The binder, a nanobody, covers a patch of the Pediococcus mRNA interferase ChpB where a strand, a helix and nearby loops meet. The strand and one loop offer lysines, the helix offers aspartates, and hydrophobic side chains lie between them.

Target sequence: MKKLTNGNKLYEQGDLVWINFSPTEGHEQRGRRPALVFSIADTQKIDGVMLVLPITSTKNYRSLSIKINTPDVYGKVLVDQVKTIDPSSEERDVEYIGTCPNDVFDAVDDLFDQLIHK

Starting binder: QVQLVESGGGSVQAGGSLRLSCAASGNTFSIVSMGWFRQAPGKEREGVAALIIPINKAYYADSVKGRFTVSLDNAKNTVYLQMNSLKPEDTALYYCAAAVNGIFLPESGGDDDDYWGQGTQVTVSA

Predicted starting complex, target first:
């Protein structure tokens, strides 16, 4: 994460952040959760958005998740649940936590690549 | 519902090789990662190698990279750890692990939701 001269924040690929996730439909109420910033910082400069992967501690989640265990973040990165987030949104209330370990990021990237290429 | 049976441990001189095996039985089609952890006396368990099964890709701890190779025989539901150029600091109890709920990596560690083998001793003499 980098602070710009106008006071805005630029999140970098591999940043771990807190985000308030809004429910998308029905009875889903999503609280404040960690997430991995997956896109490069240029997406924020160009379009004002970033791609993130949510992190959950829910035990029932299976298949396409990568375990993460750092001093600040524990759970599973949900590789198949990419979301677009506006980091300037007050309702999202994005907050920097730290940096994702390189082996976790590489495994997430490798698995995501499998999802989008034949 | 997954059972893991390890074999292949033993004693060897430094510079030698060993091959560990871990046979999986039960609900094996649910397994998304398999790997190896080790614990030396007085130390915490540490990850050694992990295989992400859907993409058939292996990840290694820095201390074993280039010396150890993990592989899977799908027909036998068996994961192997080929250990070459063994050092005395590789002496440990080696555990096989399998995950059905989230993929583990060597540095992320496993947890209580994973299936664990009984362990097999590897001893490397100077």

Numbering runs sequentially along each chain and follows no antibody scheme. At the start, the binder's CDR2 meets the target helix around Asp110, while CDR3 follows the target strand from Ser65 to Asn69. Every structure and outcome here comes from computation, not from measurement.

## Design 1: Gly102→Ser

Gly102, in the binder's CDR3, only grazes the target's Tyr61, Arg62, Ser65, Lys67 and Lys76. Does Gly102→Ser weaken or strengthen the predicted association?

It strengthens it, and this design becomes the running best. The serine rests against the target's Ser65, Lys67 and Lys76. A small polar side chain probably fills space that glycine leaves empty, and it may also steady the loop.

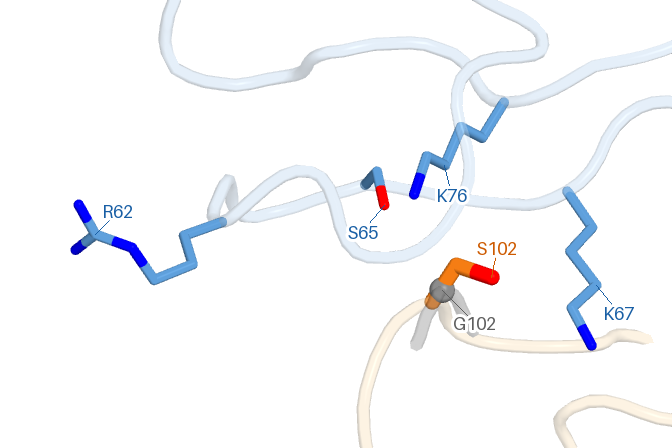
Gly102→Ser, with the old residue in gray, the new one in orange and the target's Arg62, Ser65, Lys67 and Lys76 in blue. Dashes in these pictures mark polar contacts in a single prediction; the text follows the consensus of the predictions, so the two can differ.

## Design 2: Leu105→Pro

Leu105 of CDR3 lies against the target's Ile66, Val104 and Ala107. Does Leu105→Pro push the predicted affinity up or down?

Down, and by a lot. The binder can no longer be placed reliably on the target. Proline probably gives up hydrophobic contact while forcing an awkward backbone shape.

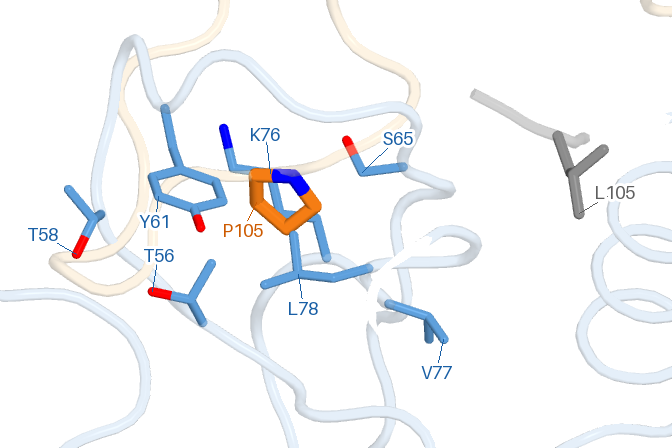
Leu105→Pro, overlaid on the earlier pose, with target residues including Tyr61, Ser65 and Lys76.

## Design 3: Glu107→Tyr

Glu107 of CDR3 touches the target's Asp103, which brings two negative charges together. Is the target expected to be bound less tightly after Glu107→Tyr?

Yes, less tightly. The tyrosine contacts the target's Pro101 and Asp103 and removes the like-charge pairing, so the contacts do not explain the loss.

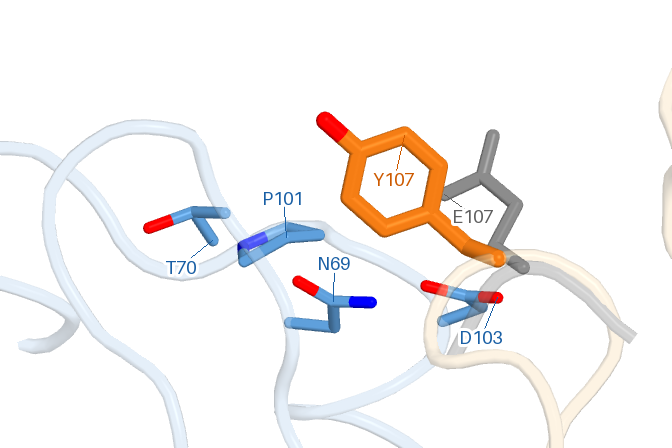
Glu107→Tyr beside the target's Asn69, Thr70, Pro101 and Asp103.

## Design 4: Asp113→Tyr

In the running best, Asp113 of CDR3 forms a salt bridge with the target's Lys59. Does predicted binding survive Asp113→Tyr intact?

No, it weakens sharply, and no dependable arrangement of the complex emerges. A neutral ring cannot keep the salt bridge, and its bulk may also disturb the loop.

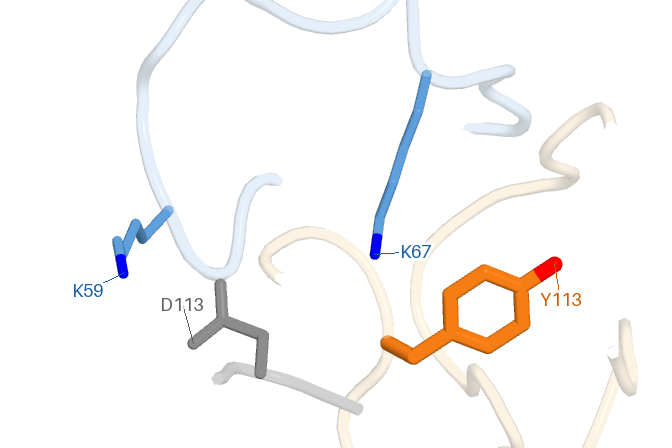
Asp113→Tyr, overlaid on the earlier pose, with the target's Lys59 and Lys67.

## Design 5: Asp112→Met

The binder's neighboring Asp112 also pairs with the target's Lys59. Does Asp112→Met weaken or strengthen the modelled association?

It weakens it. Methionine finds no lasting contact with the target, which suggests that the charge is what makes this position useful.

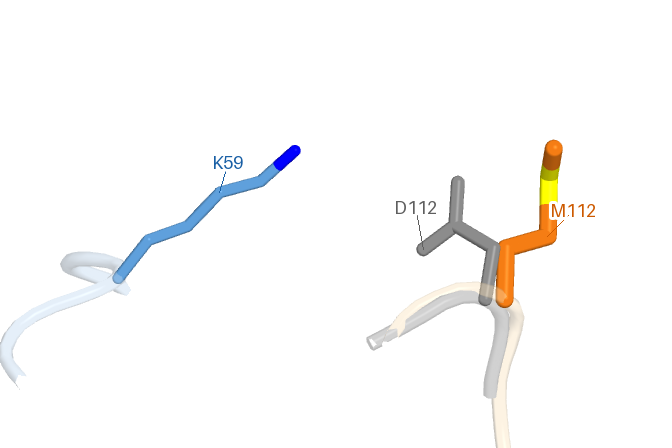
Asp112→Met, shown with the target's Lys59.

## Design 6: Ser108→Ala

Ser108 of CDR3 sits against the target's Lys67, and its backbone hydrogen-bonds to Asn69. Would you expect Ser108→Ala to move the computed affinity up or down?

Down. Alanine still touches Lys67, but the bond to Asn69 disappears. Since that bond comes from the backbone, the hydroxyl may help indirectly, by holding the loop in shape.

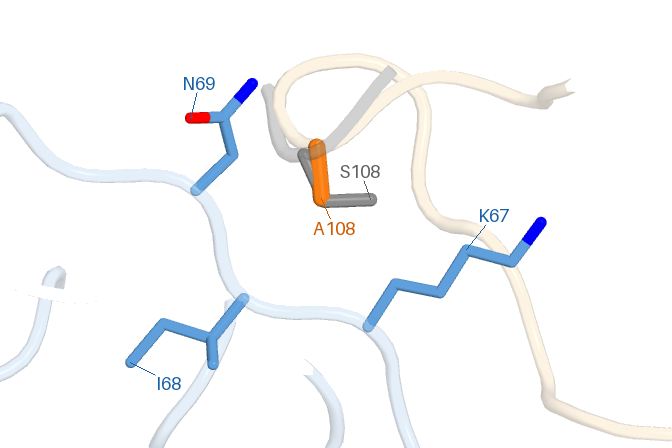
Ser108→Ala beside the target's Lys67, Ile68 and Asn69.

## Design 7: Glu107→Leu

Glu107→Leu replaces the binder's acid next to the target's Asp103 with a hydrophobic side chain. Will the target be bound less tightly in the prediction?

Yes, far less tightly, and the binder's position becomes uncertain. As with tyrosine, relieving the apparent repulsion does not help. Perhaps this site needs a polar residue that is comfortable facing water.

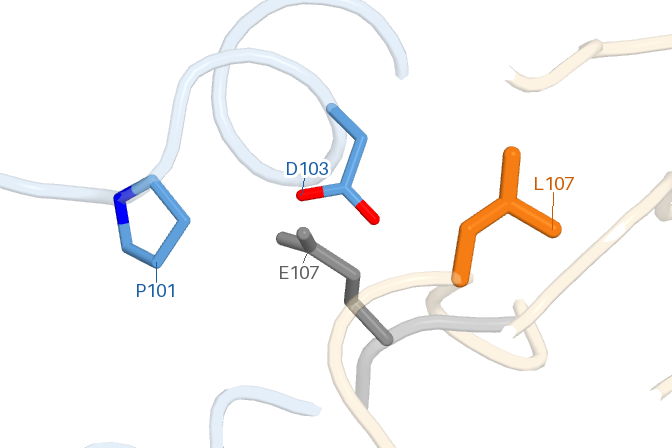
Glu107→Leu with the target's Pro101 and Asp103.

## Design 8: Lys57→Asn

Lys57 of CDR2 lies against Asp110 on the target helix and forms a salt bridge with it. Does modelled binding come through Lys57→Asn intact?

No, it weakens greatly, leaving no trustworthy picture of the complex. Asparagine is shorter and uncharged, so it probably cannot anchor CDR2 to this acidic helix.

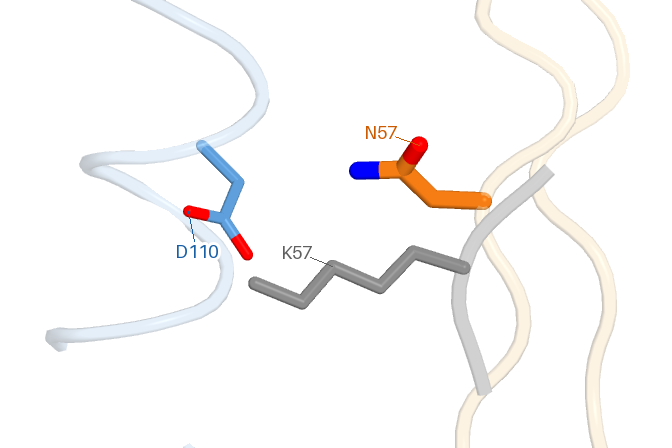
Lys57→Asn with the target's Asp110.

## Design 9: Asp114→Tyr

Asp114 of CDR3 makes a salt bridge with the target's Lys67. Is Asp114→Tyr predicted to weaken or strengthen the association?

To weaken it, by a wide margin. Tyrosine merely brushes Lys67, and the binder's Ser102 loses its packing against the target's Ser65 and Lys76. The salt bridge thus seems to help seat other parts of CDR3.

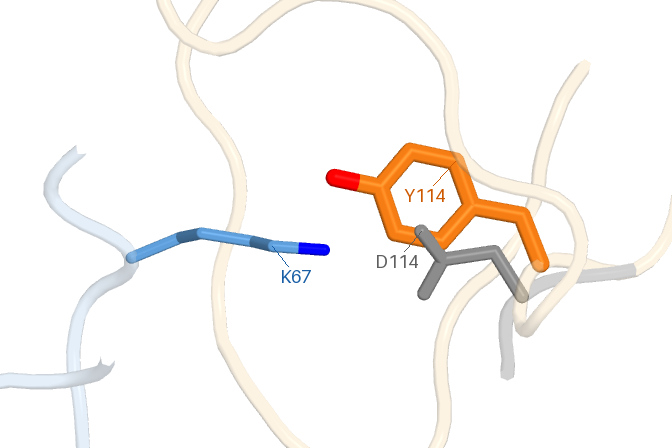
Asp114→Tyr with the target's Lys67.

## Design 10: Gly109→Ser

Gly109 of CDR3 has only glancing contact with the target's Lys67. Does Gly109→Ser send the predicted affinity up or down?

Steeply down. The serine just skims the target's Lys67 and Asn69, so the contacts offer no explanation. The loop may need a backbone conformation here that comes easily only to glycine.

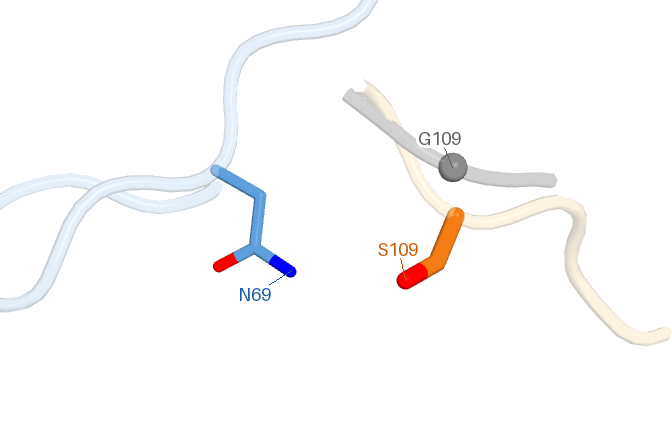
Gly109→Ser with the target's Asn69.

## Design 11: Glu107→Trp

Glu107→Trp puts a large aromatic ring where the binder's glutamate meets the target's Asp103. Is the target predicted to be held less tightly?

Yes, much less tightly, and the binder finds no clear placement. Tyrosine, leucine and tryptophan all remove the charge and add hydrophobic surface, so either could be responsible.

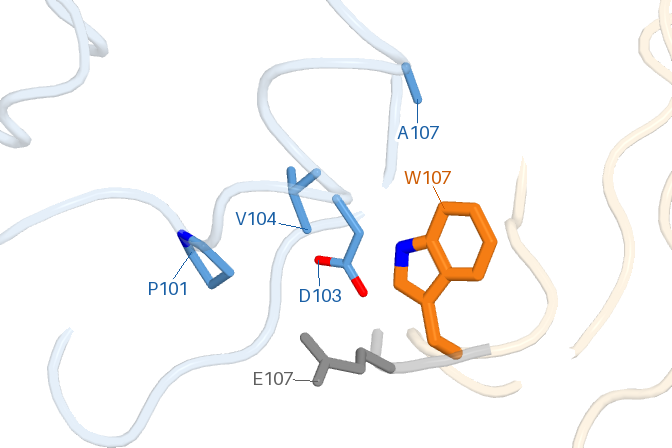
Glu107→Trp with the target's Pro101, Asp103, Val104 and Ala107.

## Design 12: Asn101→Asp

In the running best, Asn101 of CDR3 lightly touches the target's Ser63 and Ser65. Does computed binding survive Asn101→Asp intact?

Yes, it stays about the same, and the change is not kept. The aspartate hydrogen-bonds to the backbone of the target's Asn60 and Tyr61 and forms a salt bridge with Lys76. The cost of stripping water from a charged group may cancel these gains.

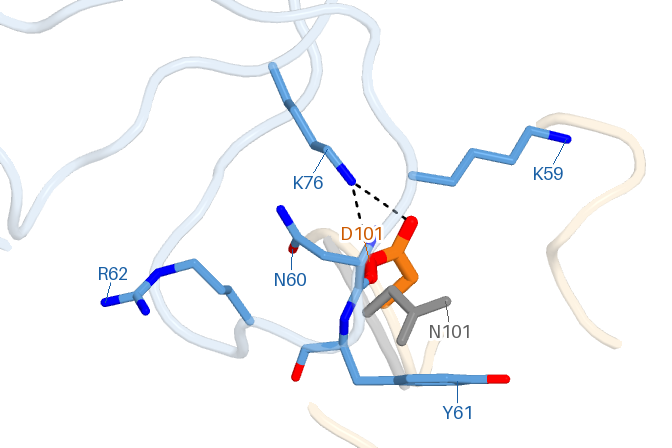
Asn101→Asp with the target's Lys59, Asn60, Tyr61, Arg62 and Lys76.

## Design 13: Ser108→Asn

Ser108→Asn enlarges the binder residue that touches the target's Lys67 and bonds through its backbone to Asn69. Does this weaken or strengthen the predicted association?

It weakens it. Asparagine loses the hydrogen bond and makes only faint contacts with the target's strand and helix, although the binder's Phe104 now rests on Lys67. With alanine also worse, serine's combination of small size and a hydroxyl seems to matter.

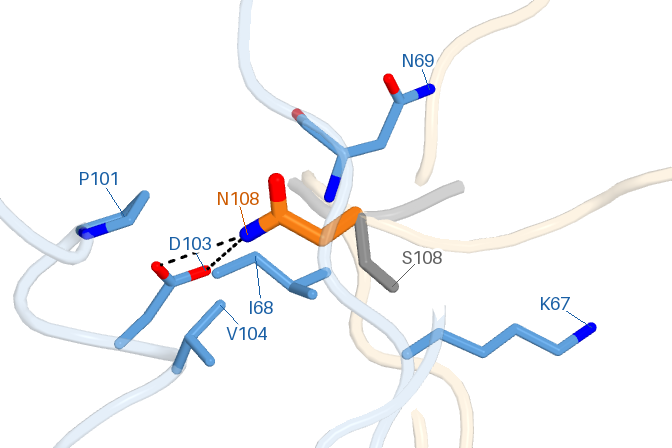
Ser108→Asn with target residues including Lys67, Asn69, Asp103 and Val104.

## Design 14: Ile55→Leu

Ile55 of CDR2 contacts Asp110 and Gln114 on the target helix. In your view, does Ile55→Leu push the modelled affinity up or down?

Up, by a large margin, and this design, which retains Ser102, becomes the running best. Leucine keeps both contacts and reaches the target's Leu111. The backbone of the binder's Pro54 now bonds to the target's Gln114, binder Lys57 gains a salt bridge to target Asp106, and binder Tyr59 leans on target Asp103.

In exchange, Lys57 loses its packing against Asp110, Tyr59 its hydrogen bond to Asp110, and Ser102 its packing against the target's Ser65. Moving the side chain's branch outward probably lets CDR2 settle better along the helix.

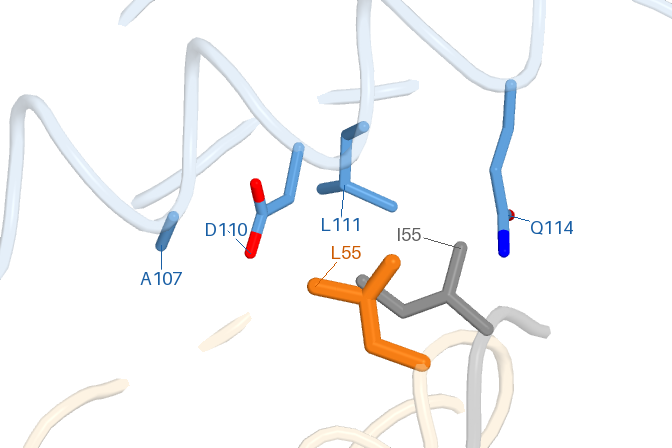
Ile55→Leu beside the target's Ala107, Asp110, Leu111 and Gln114.

## Design 15: Ser102→Tyr

The binder's Ser102 now hydrogen-bonds to both the backbone and the side chain of the target's Ser65, and touches Lys67 and Lys76. Will predicted binding be less tight after Ser102→Tyr?

Yes, far less tight, with no reliable docking arrangement. A niche that suits serine is probably too cramped for an aromatic ring.

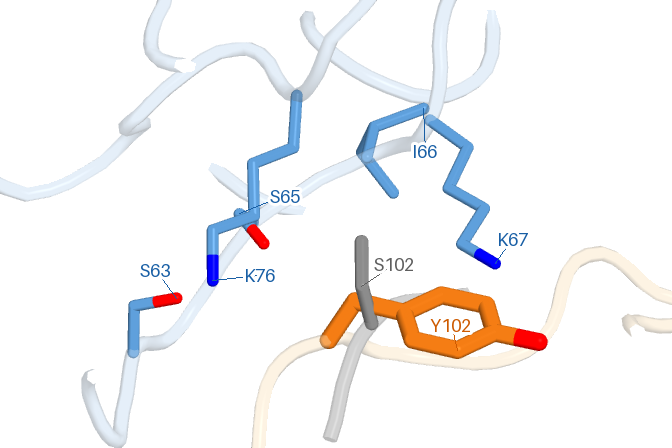
Ser102→Tyr with the target's Ser63, Ser65, Ile66, Lys67 and Lys76.

## Design 16: Ile103→Thr

Ile103 of CDR3 pairs backbone to backbone with the target's Ser65 and Lys67, and lies against Ile66. Is binding expected to survive Ile103→Thr intact?

No, it weakens severely, and the binder's placement is left in doubt. Threonine is branched like isoleucine, but smaller and polar. The backbone pairing probably depends on a hydrophobic side chain covering Ile66.

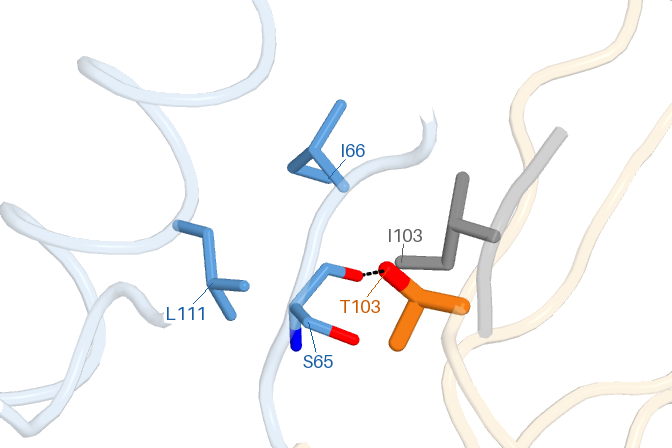
Ile103→Thr with the target's Ser65, Ile66 and Leu111.

## Design 17: Leu105→Val

In the running best, the binder's Leu105 contacts the target's Ile66, Asp103 and Val104. Does Leu105→Val weaken or strengthen the computed association?

Neither, it seems, so leucine stays. Valine keeps Asp103 and Val104 but loses Ile66. The binder's Lys57 and Tyr59 trade their bonds to the target's Asp106 for contacts with Asp110. Tyr59 also leaves the target's Asp103, which gains a hydrogen bond from the backbone of binder Glu107. These adjustments may compensate for the shorter side chain, and they suggest that proline's problem lies mainly in its backbone constraint.

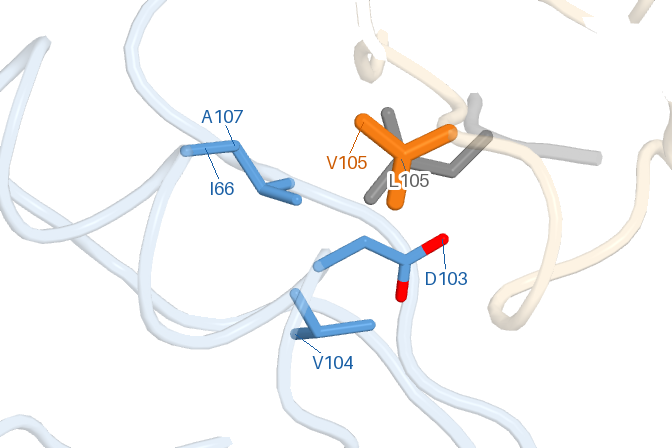
Leu105→Val beside the target's Ile66, Asp103, Val104 and Ala107.

## What the predictions favor

The best design overall carries Gly102→Ser and Ile55→Leu. It is predicted to bind far better than the start, with a confidently modelled interface.

Final binder: QVQLVESGGGSVQAGGSLRLSCAASGNTFSIVSMGWFRQAPGKEREGVAALIIPLNKAYYADSVKGRFTVSLDNAKNTVYLQMNSLKPEDTALYYCAAAVNSIFLPESGGDDDDYWGQGTQVTVSA

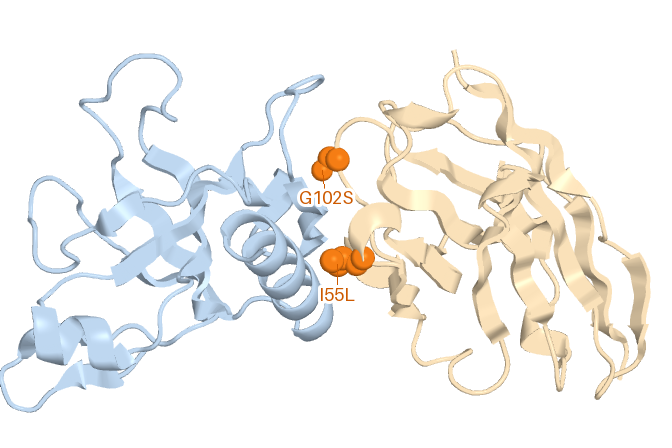
The whole final complex, with the target in pale blue, the binder in pale orange and the side chains from Ile55→Leu and Gly102→Ser as orange spheres.

Along the target helix, the predictions favor leucine at binder position 55 and lysine at 57, facing the target's Asp106 and Asp110. The binder's Tyr59 adds contacts there, though no design tests it. Along the strand, they favor a small hydrogen-bonding serine at binder position 102 and a hydrophobic isoleucine at 103, with leucine or valine at 105. The target's lysines call for acidic partners: binder Asp112 and Asp113 for Lys59, although those pairings are not among the final design's contacts, and Asp114 and the untested Asp111 for Lys67.

The predictions also favor keeping the binder's Ser108, Gly109 and Glu107, the last despite its acidic neighbor, while position 101 accepts asparagine or aspartate. They argue against a bulky ring at 102, polar threonine at 103, proline at 105, large hydrophobic residues at 107, and removing the charges that form the salt bridges.